Sequence edits to a nanobody modelled against a Streptomyces STAS domain-containing protein

Target, a STAS domain-containing protein from Streptomyces: MWLPSQLFEGVIPFTISTQYLDDTVLLMACGEIDRACEPVCDDVLASLPATLSSVVLDMQKVPFMDVTGLHFLCALHRHTTRHRIQLHTRGWRAQPRYVLDSALHLDLQGADLNIAVRAALDLL

Starting nanobody, numbered sequentially like the target: QVQLVESGGGLVQAGGSLRLSCAASGRTFIIQIMGWFRQAPGKEREFVAAIAVSSGRTYYADSVKGRFTISRDNAKNTVYLQMNSLKPEDTAVYYCAAPPSLTTAPYLPESYDYWGQGTQVTVSS

Predicted structure:
């Protein structure tokens, strides 16, 4: 029987894998997103070719995020918009979805953030 | 499929220098980080250094900071480990490694799926 907290001593690392399919990149995020993830998130953005047609961010293995996750989504949206790349997101779990919902209710930053959050919630 | 080939190992006197190379070839994904590990006889494999390829961000074990430098040549898909001020304690087989993904834990061997065959470094007293 698996018992998460009592059987594990180490920190589970956060990872983002990158996989190309034609001119689409699939970003598979795994693990919890917090401030320690900022370098990884920055490195992902630096790795994205401007010539992509689309990026898919898959969050299905992310059980938790703090505001760092929201900042990453905003930065990813800004990058893809600047280069006319389509951004899609999927697999939002309960806690990260709550963070997105809260950002909308707090009337956070301008149209770019609202569009990215709405796409993430599949409202468009 | 990723293949990693190390080179540049050998025998050197204490205080000397060596430069290791790791060439990556053949893959179905983009390599985004590469790491160096080492294993001395009878000891566990230990982290040495890593580099995030696109950003150039580097990571070092405390035991090698100031003596070793990791770098990348993007044109050659090759990562280098410049080892200066070598000590007998640096004697080990050095392995190049690559994960399929970027990670907050580049110092953990478990983050890496692909490993080279290793190159021997021997530092004499």
């Amino acid at each position: 029987m698996w018992l998460p907290s009592q059987l594990f001593e180490g920190v589970i690392p956060f990872t983002i894998s990158t996989q190309y399919l034609d001119d689409t990149v699939l970003l598979m995020a795994c693990g919890e997103i917090d401030r320690a993830c900022e370098p990884v998130c920055d490195d992902v953005l630096a790795s994205l070719p401007a010539t992509l047609s689309s990026v898919v961010l898959d969050m299905q293995k992310v059980p938790f995020m703090d505001v760092t996750g929201l900042h990453f989504l905003c930065a990813l949206h800004r990058h893809t918009t600047r280069h006319r790349i389509q951004l899609h997101t999927r697999g939002w779990r309960a806690q990260p979805r709550y963070v997105l919902d809260s950002a909308l209710h707090l009337d956070l930053q301008g149209a770019d953030l609202n569009i990215a959050v709405r796409a993430a919630l599949d409202l468009l | 499929q990723v293949q990693l080939v190390e080179s540049g190992g050998g025998l050197v006197q204490a205080g000397g220098s060596l430069r290791l190379s790791c060439a990556a070839s053949g893959r179905t994904f983009i390599i985004q980080i590469m790491g160096w590990f080492r294993q001395a006889p009878g000891k566990e494999r230990e982290f040495v250094a890593a580099i995030a390829v696109s950003s150039g961000r580097t990571y070092y074990a405390d035991s090698v900071k100031g003596r070793f430098t990791i770098s990348r040549d993007n044109a050659k898909n090759t990562v280098y480990l410049q080892m200066n001020s070598l000590k007998p304690e640096d004697t080990a087989v050095y392995y190049c490694a690559a994960p399929p993904s970027l990670t907050t834990a580049p110092y953990l061997p478990e983050s890496y799926d692909y490993w080279g065959q290793g190159t021997q470094v021997t530092v004499s007293s």

All structures and effects described here were computed, and none was checked by experiment.

The first variant changed binder Ser55 to Val in CDR2 and Leu102 to Asp in CDR3, and was predicted to bind more weakly than the starting design. Neither was placed reliably on the target, so contacts offered no explanation.

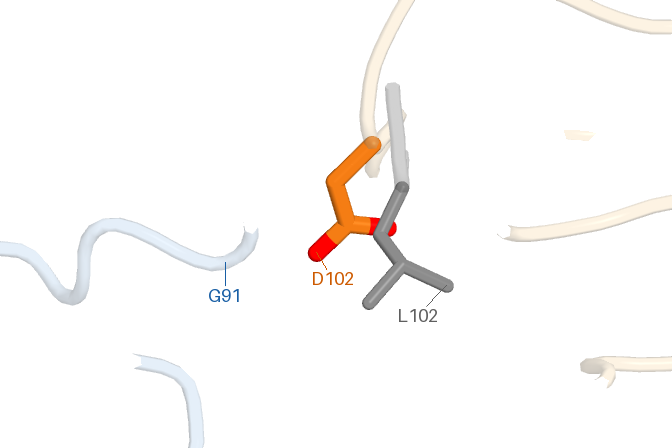
Leu102 to Asp near target Gly91, with the old binder superposed on the new pose (old side chain gray, new orange, target blue). Dashes in these pictures mark polar contacts in a single prediction; a bond that most other predictions lack is treated as absent in the text.

Changing Ile30 to Tyr in CDR1 and Leu102 to Thr was predicted to impair binding. The pose remained uncertain, leaving the cause unknown.

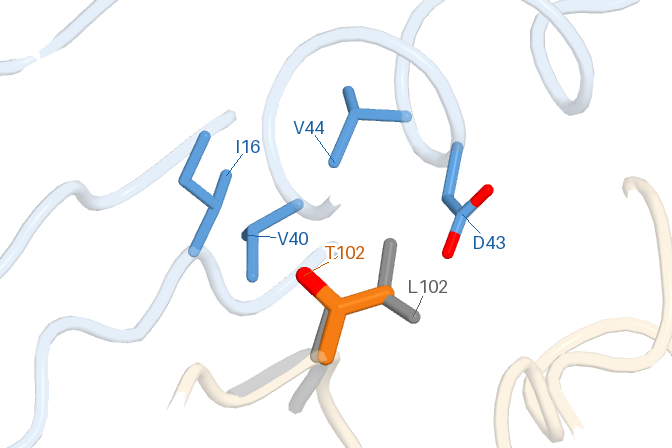
Leu102 to Thr, with target Ile16, Val40, Asp43 and Val44.

Arg57 to Ser in CDR2, with Thr104 to Val in CDR3, also gave weaker predicted binding. The edits removed a charge and a hydroxyl, respectively, but no dependable pose showed whether either mattered.

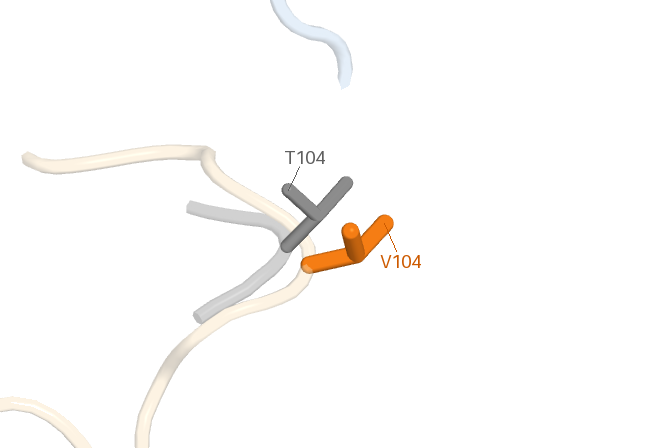
Thr104 to Val, with the old binder superposed on the new pose and no target residue close enough to draw.

With Ser54 to Ala in CDR2 and Leu102 to His, the nanobody was predicted to bind far more tightly. A defined pose emerged, with Ala54 against target Ala46 and Ser47. His102 formed a backbone-to-backbone hydrogen bond with target Ile16, packed against helix residues Val40, Asp43 and Val44, and hydrogen-bonded to Asp43. A flat, polar ring plausibly suited this mix of aliphatic and acidic groups, although the edits were not separated. This variant became the parent sequence.

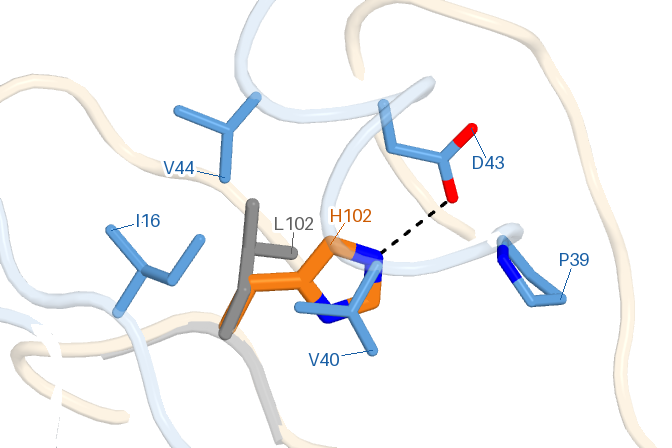
Leu102 to His, with target Ile16, Val40, Asp43 and Val44.

Gln32 to Arg in CDR1, combined with the reversions Ala54 to Ser and His102 to Leu, was predicted to impair binding greatly. Gln32 had touched target Val44 and hydrogen-bonded to Ser47, whereas the variant had no reliable pose. The reversions alone could have accounted for this.

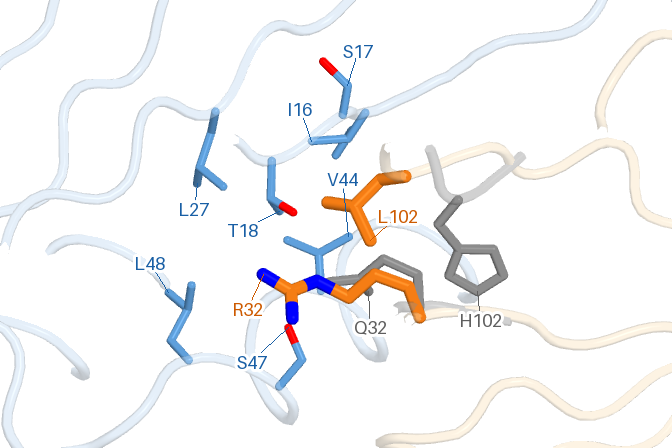
His102 to Leu and Gln32 to Arg, superposed on the parent's pose, with target Ile16, Thr18, Val44 and Ser47.

Gln32 to Asn, again with Ala54 to Ser and His102 to Leu, gave much weaker predicted binding. Here the pose held: Asn32 hydrogen-bonded to target Thr18, and Ser54 kept the contacts of Ala54. Leu102 retained the backbone bond but lost the Val40 contact and the hydrogen bond to Asp43, while binder Ala52 lost contact with Asp43. Backbone pairing alone thus seemed insufficient.

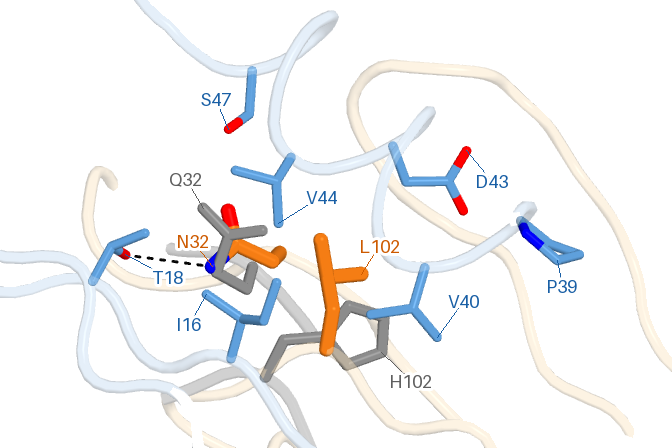
His102 to Leu and Gln32 to Asn, with target Ile16, Thr18, Val40 and Asp43.

The CDR3 edits Tyr107 to Ile and Leu108 to Asp were predicted to weaken binding sharply. The original residues had only grazed target Val11 and Pro13, respectively, yet the pose became uncertain. They may have supported the loop's shape, or a new charge may have been unwelcome beside that nonpolar patch.

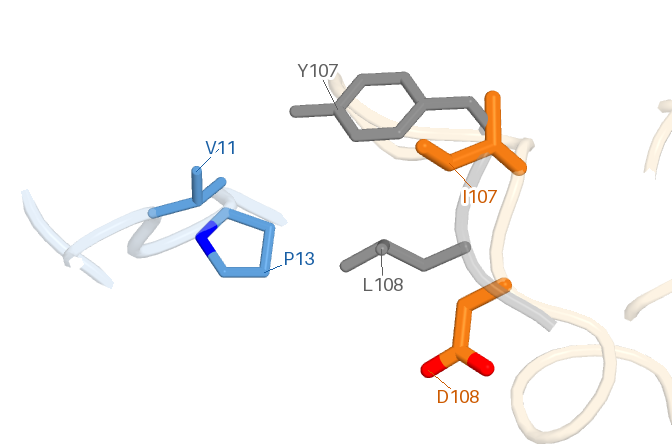
Tyr107 to Ile and Leu108 to Asp, with target Val11 and Pro13.

A large improvement in binding was predicted for Ser55 to Thr with Pro100 to Lys in CDR3. Thr55 kept the serine's hydrogen bond to target Asp43 and added packing against it, as an extra methyl group could allow. Lys100, like the proline, scarcely reached the target, but neighbouring binder Ser101 gained contact with target Thr15. Either added packing or a freer loop could have contributed. Both edits entered the parent sequence.

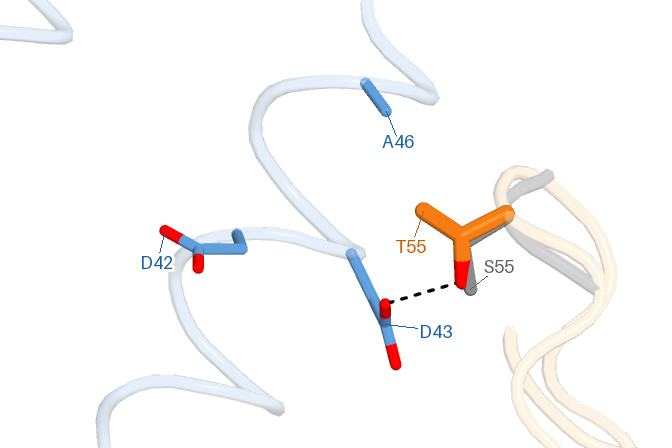
Ser55 to Thr, with target Asp42, Asp43 and Ala46.

The variant carrying Ile30 to Phe and His102 to Asn was predicted to bind far more weakly. Position 30 only brushed target Thr18 in either form. Asn102 preserved both hydrogen bonds and the Val40 contact but no longer packed against target Asp43 or Val44, and the Ala52 contact was lost. This suggested that polarity could not replace the ring's bulk.

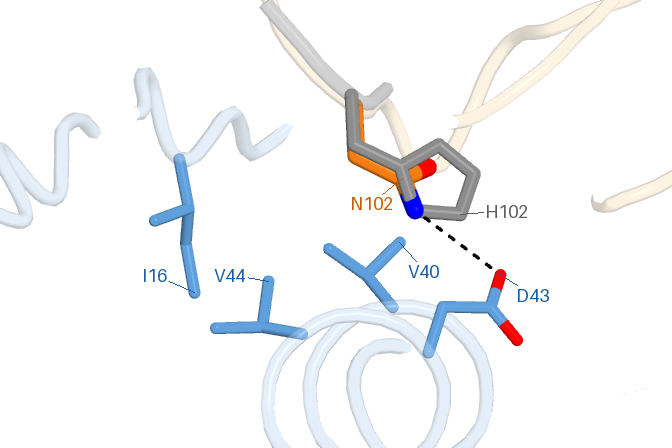
His102 to Asn, with target Ile16, Val40, Asp43 and Val44.

Gln32 to Asn together with Ser101 to Leu was predicted to impair binding markedly. Asn32 gave up target Val44 and Ser47 without finding a stable partner, while Leu101 lay against Thr15 and Ser17 as the serine had. Binder Arg57 gained a salt bridge to target Asp42 and His102 packed against Ile16, but Asp43 lost its Ala52 contact and its hydrogen bond from His102.

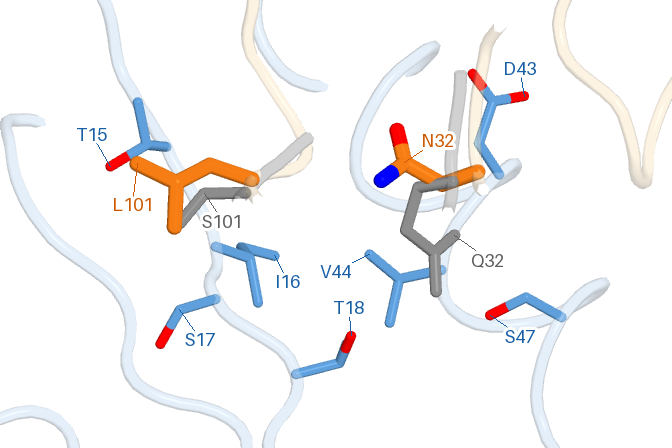
Ser101 to Leu and Gln32 to Asn, with target Thr15, Ser17, Val44 and Ser47.

When Gln32 to Asn and Ser101 to Leu were joined by Pro99 to Ser in CDR3, the variant was predicted to bind more tightly than the parent sequence. Asn32 now hydrogen-bonded to target Thr18, and Leu101 covered Thr15 and Ser17. The Ala52 contact, the His102 hydrogen bond to Asp43 and His102 packing on Val40 were all lost, and so appeared dispensable. Only Ser99 distinguished this variant from the preceding one. Since neither residue at 99 touched the target steadily, removing the proline probably let the loops settle differently. All three edits were carried forward.

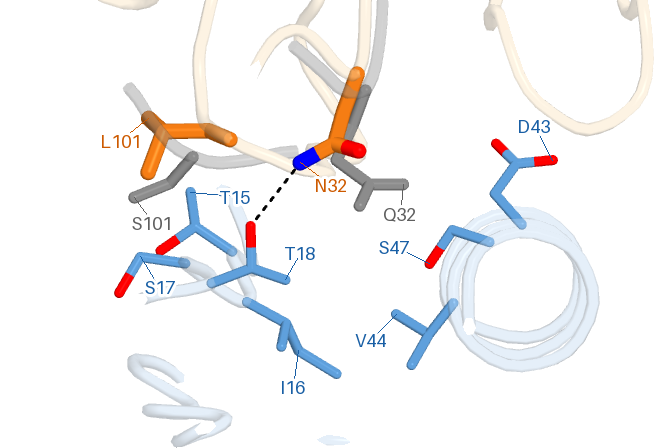
Ser101 to Leu and Gln32 to Asn, with target Thr15, Ser17 and Thr18.

Weaker binding was predicted for Phe29 to His in CDR1 with Arg57 to Lys. His29 lost the phenylalanine's packing against target Tyr20. Lys57 still touched target Pro39 but lacked the salt bridge to Asp43, perhaps because lysine has less reach than arginine. Either loss could have been responsible.

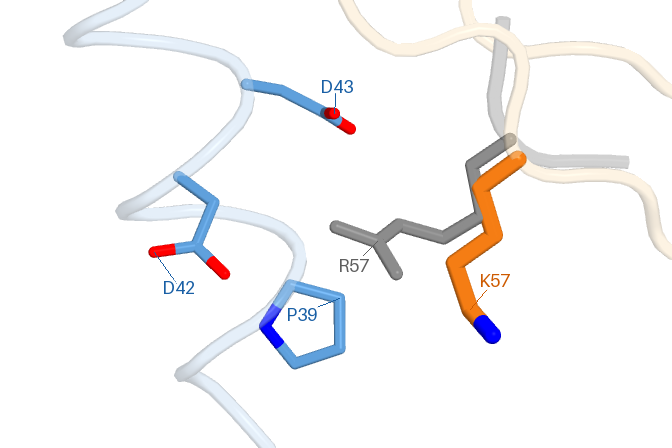
Arg57 to Lys, with target Pro39, Asp42 and Asp43.

Leu101 to Ala with His102 to Tyr left predicted binding essentially unchanged. Tyr102 kept the histidine's contacts and also reached target Ser47, whereas Ala101 lost Thr15 and binder Thr104 lost Val40. Gains and losses may have cancelled, and another aromatic ring seemed tolerable at 102. The parent sequence was retained.

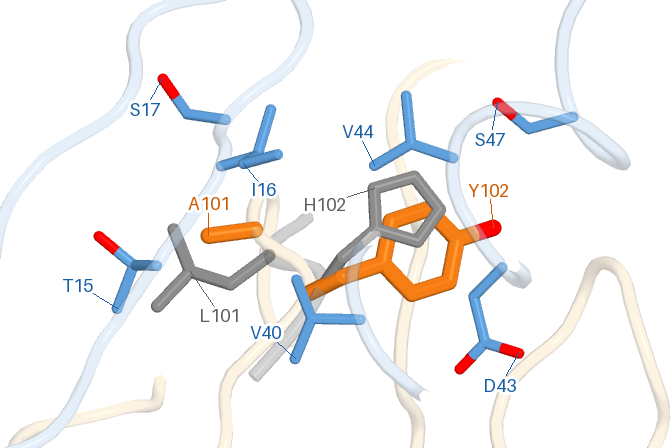
His102 to Tyr and Leu101 to Ala, with target Thr15, Asp43, Val44 and Ser47.

Changing Asn32 to Met and Leu101 to Tyr was predicted to impair binding. Met32 replaced the hydrogen bond to target Thr18 with simple packing, and Tyr101 touched Ser17 but not Thr15. Both larger side chains apparently matched the target strand less well.

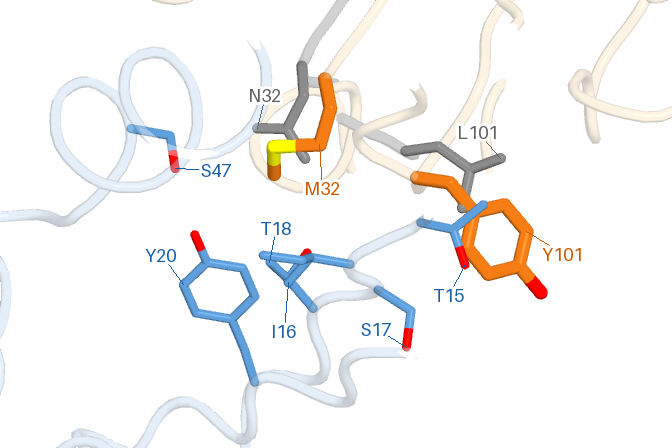
Leu101 to Tyr and Asn32 to Met, with target Thr15, Ser17 and Thr18.

For His102 to Val with Thr104 to Tyr, predicted binding fell steeply. Val102 kept the histidine's contacts and added target Val40. Tyr104 extended to target Pro13 and Ala36, and binder Leu108 settled against Pro13, but both hydrogen bonds from position 104 to the Phe14 backbone disappeared. The added packing seemingly could not offset losing those bonds, the ring at 102, or both.

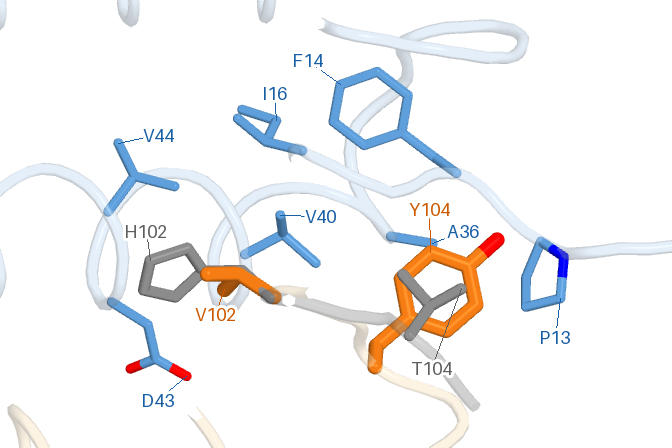
His102 to Val and Thr104 to Tyr, with target Pro13, Phe14, Ala36 and Val40.

The variant with Tyr59 to Phe in CDR2 and His102 to Arg was predicted to bind much more weakly. No trustworthy pose remained. Tyr59 had made only glancing contact with target Asp43, so a poor fit of the long, charged arginine between strand and helix was the likelier, though unproven, cause.

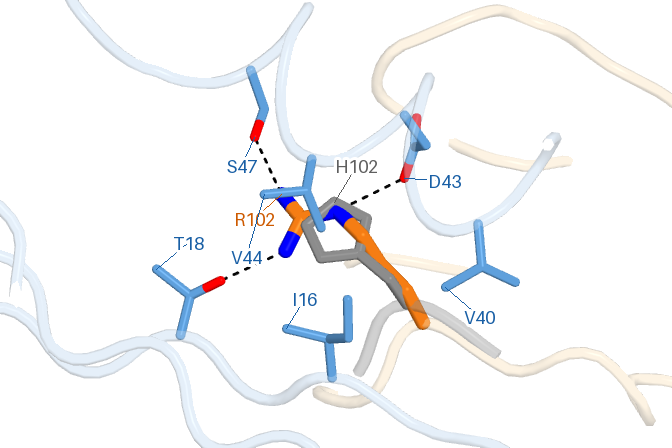
His102 to Arg, with target Ile16, Val40, Asp43 and Val44.

Asn32 to Lys, His102 to Leu and Pro109 to Leu in CDR3 were together predicted to impair binding. Lys32 packed against target Thr18 and hydrogen-bonded to Tyr20 instead, Leu102 reproduced the histidine's contacts, and position 109 still had no steady partner. The contacts did not clearly explain the decline.

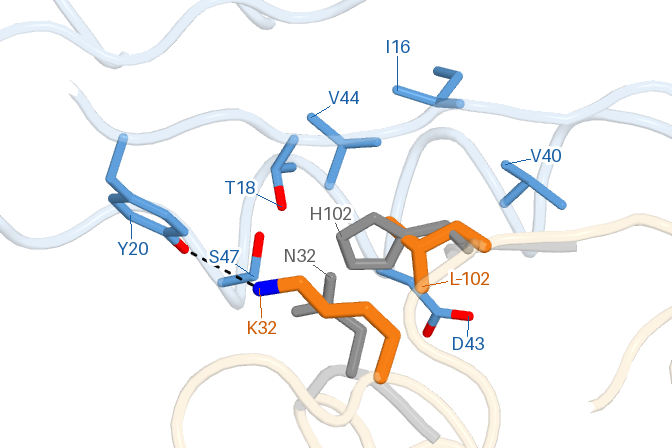
His102 to Leu and Asn32 to Lys, with target Ile16, Thr18, Tyr20 and Asp43.

The best design combined Gln32 to Asn, Ser54 to Ala, Ser55 to Thr, Pro99 to Ser, Pro100 to Lys, Ser101 to Leu and Leu102 to His. It had a confidently modelled interface and was predicted to bind far more tightly than the starting nanobody.

Final sequence: QVQLVESGGGLVQAGGSLRLSCAASGRTFIINIMGWFRQAPGKEREFVAAIAVATGRTYYADSVKGRFTISRDNAKNTVYLQMNSLKPEDTAVYYCAASKLHTTAPYLPESYDYWGQGTQVTVSS

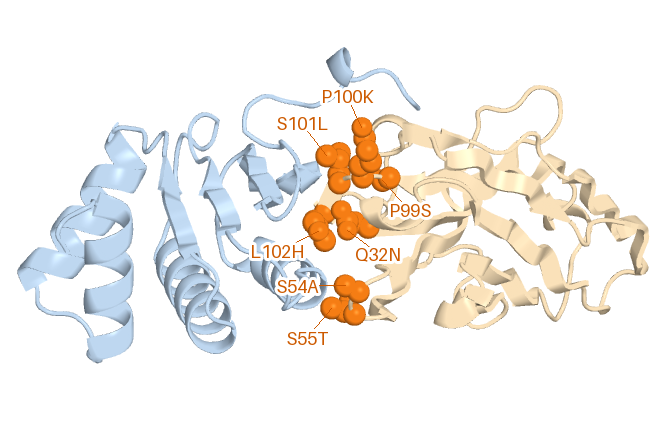
The final complex, with the target pale blue, the binder pale orange and side chains differing from the start as orange spheres.

Overall, the predictions favored a CDR3 paired with the target backbone at Phe14 and Ile16, using a small hydroxyl-bearing Thr at binder position 104 and an aromatic ring, His or possibly Tyr, at 102 against target Asp43 and Val44. Along the target's loop and strand, the favored binder residues were Ala105 on Pro13, aliphatic Leu101 over Thr15 and Ser17, short polar Asn32 at Thr18, and aromatic Phe29 on Tyr20. Asn32 and Leu101 were favored only once Ser replaced Pro99. On the helix, small Ala54 suited target Ala46 and Ser47, while Thr55 and Arg57 gave Asp43 a hydroxyl and a positive charge.

The predictions disfavored variants with non-aromatic residues at 102, a bulky ring at 104, Met or Lys at 32, a lost Arg57 salt bridge, or replacement of Tyr107 and Leu108. Because edits were made in groups, these preferences remained inferences.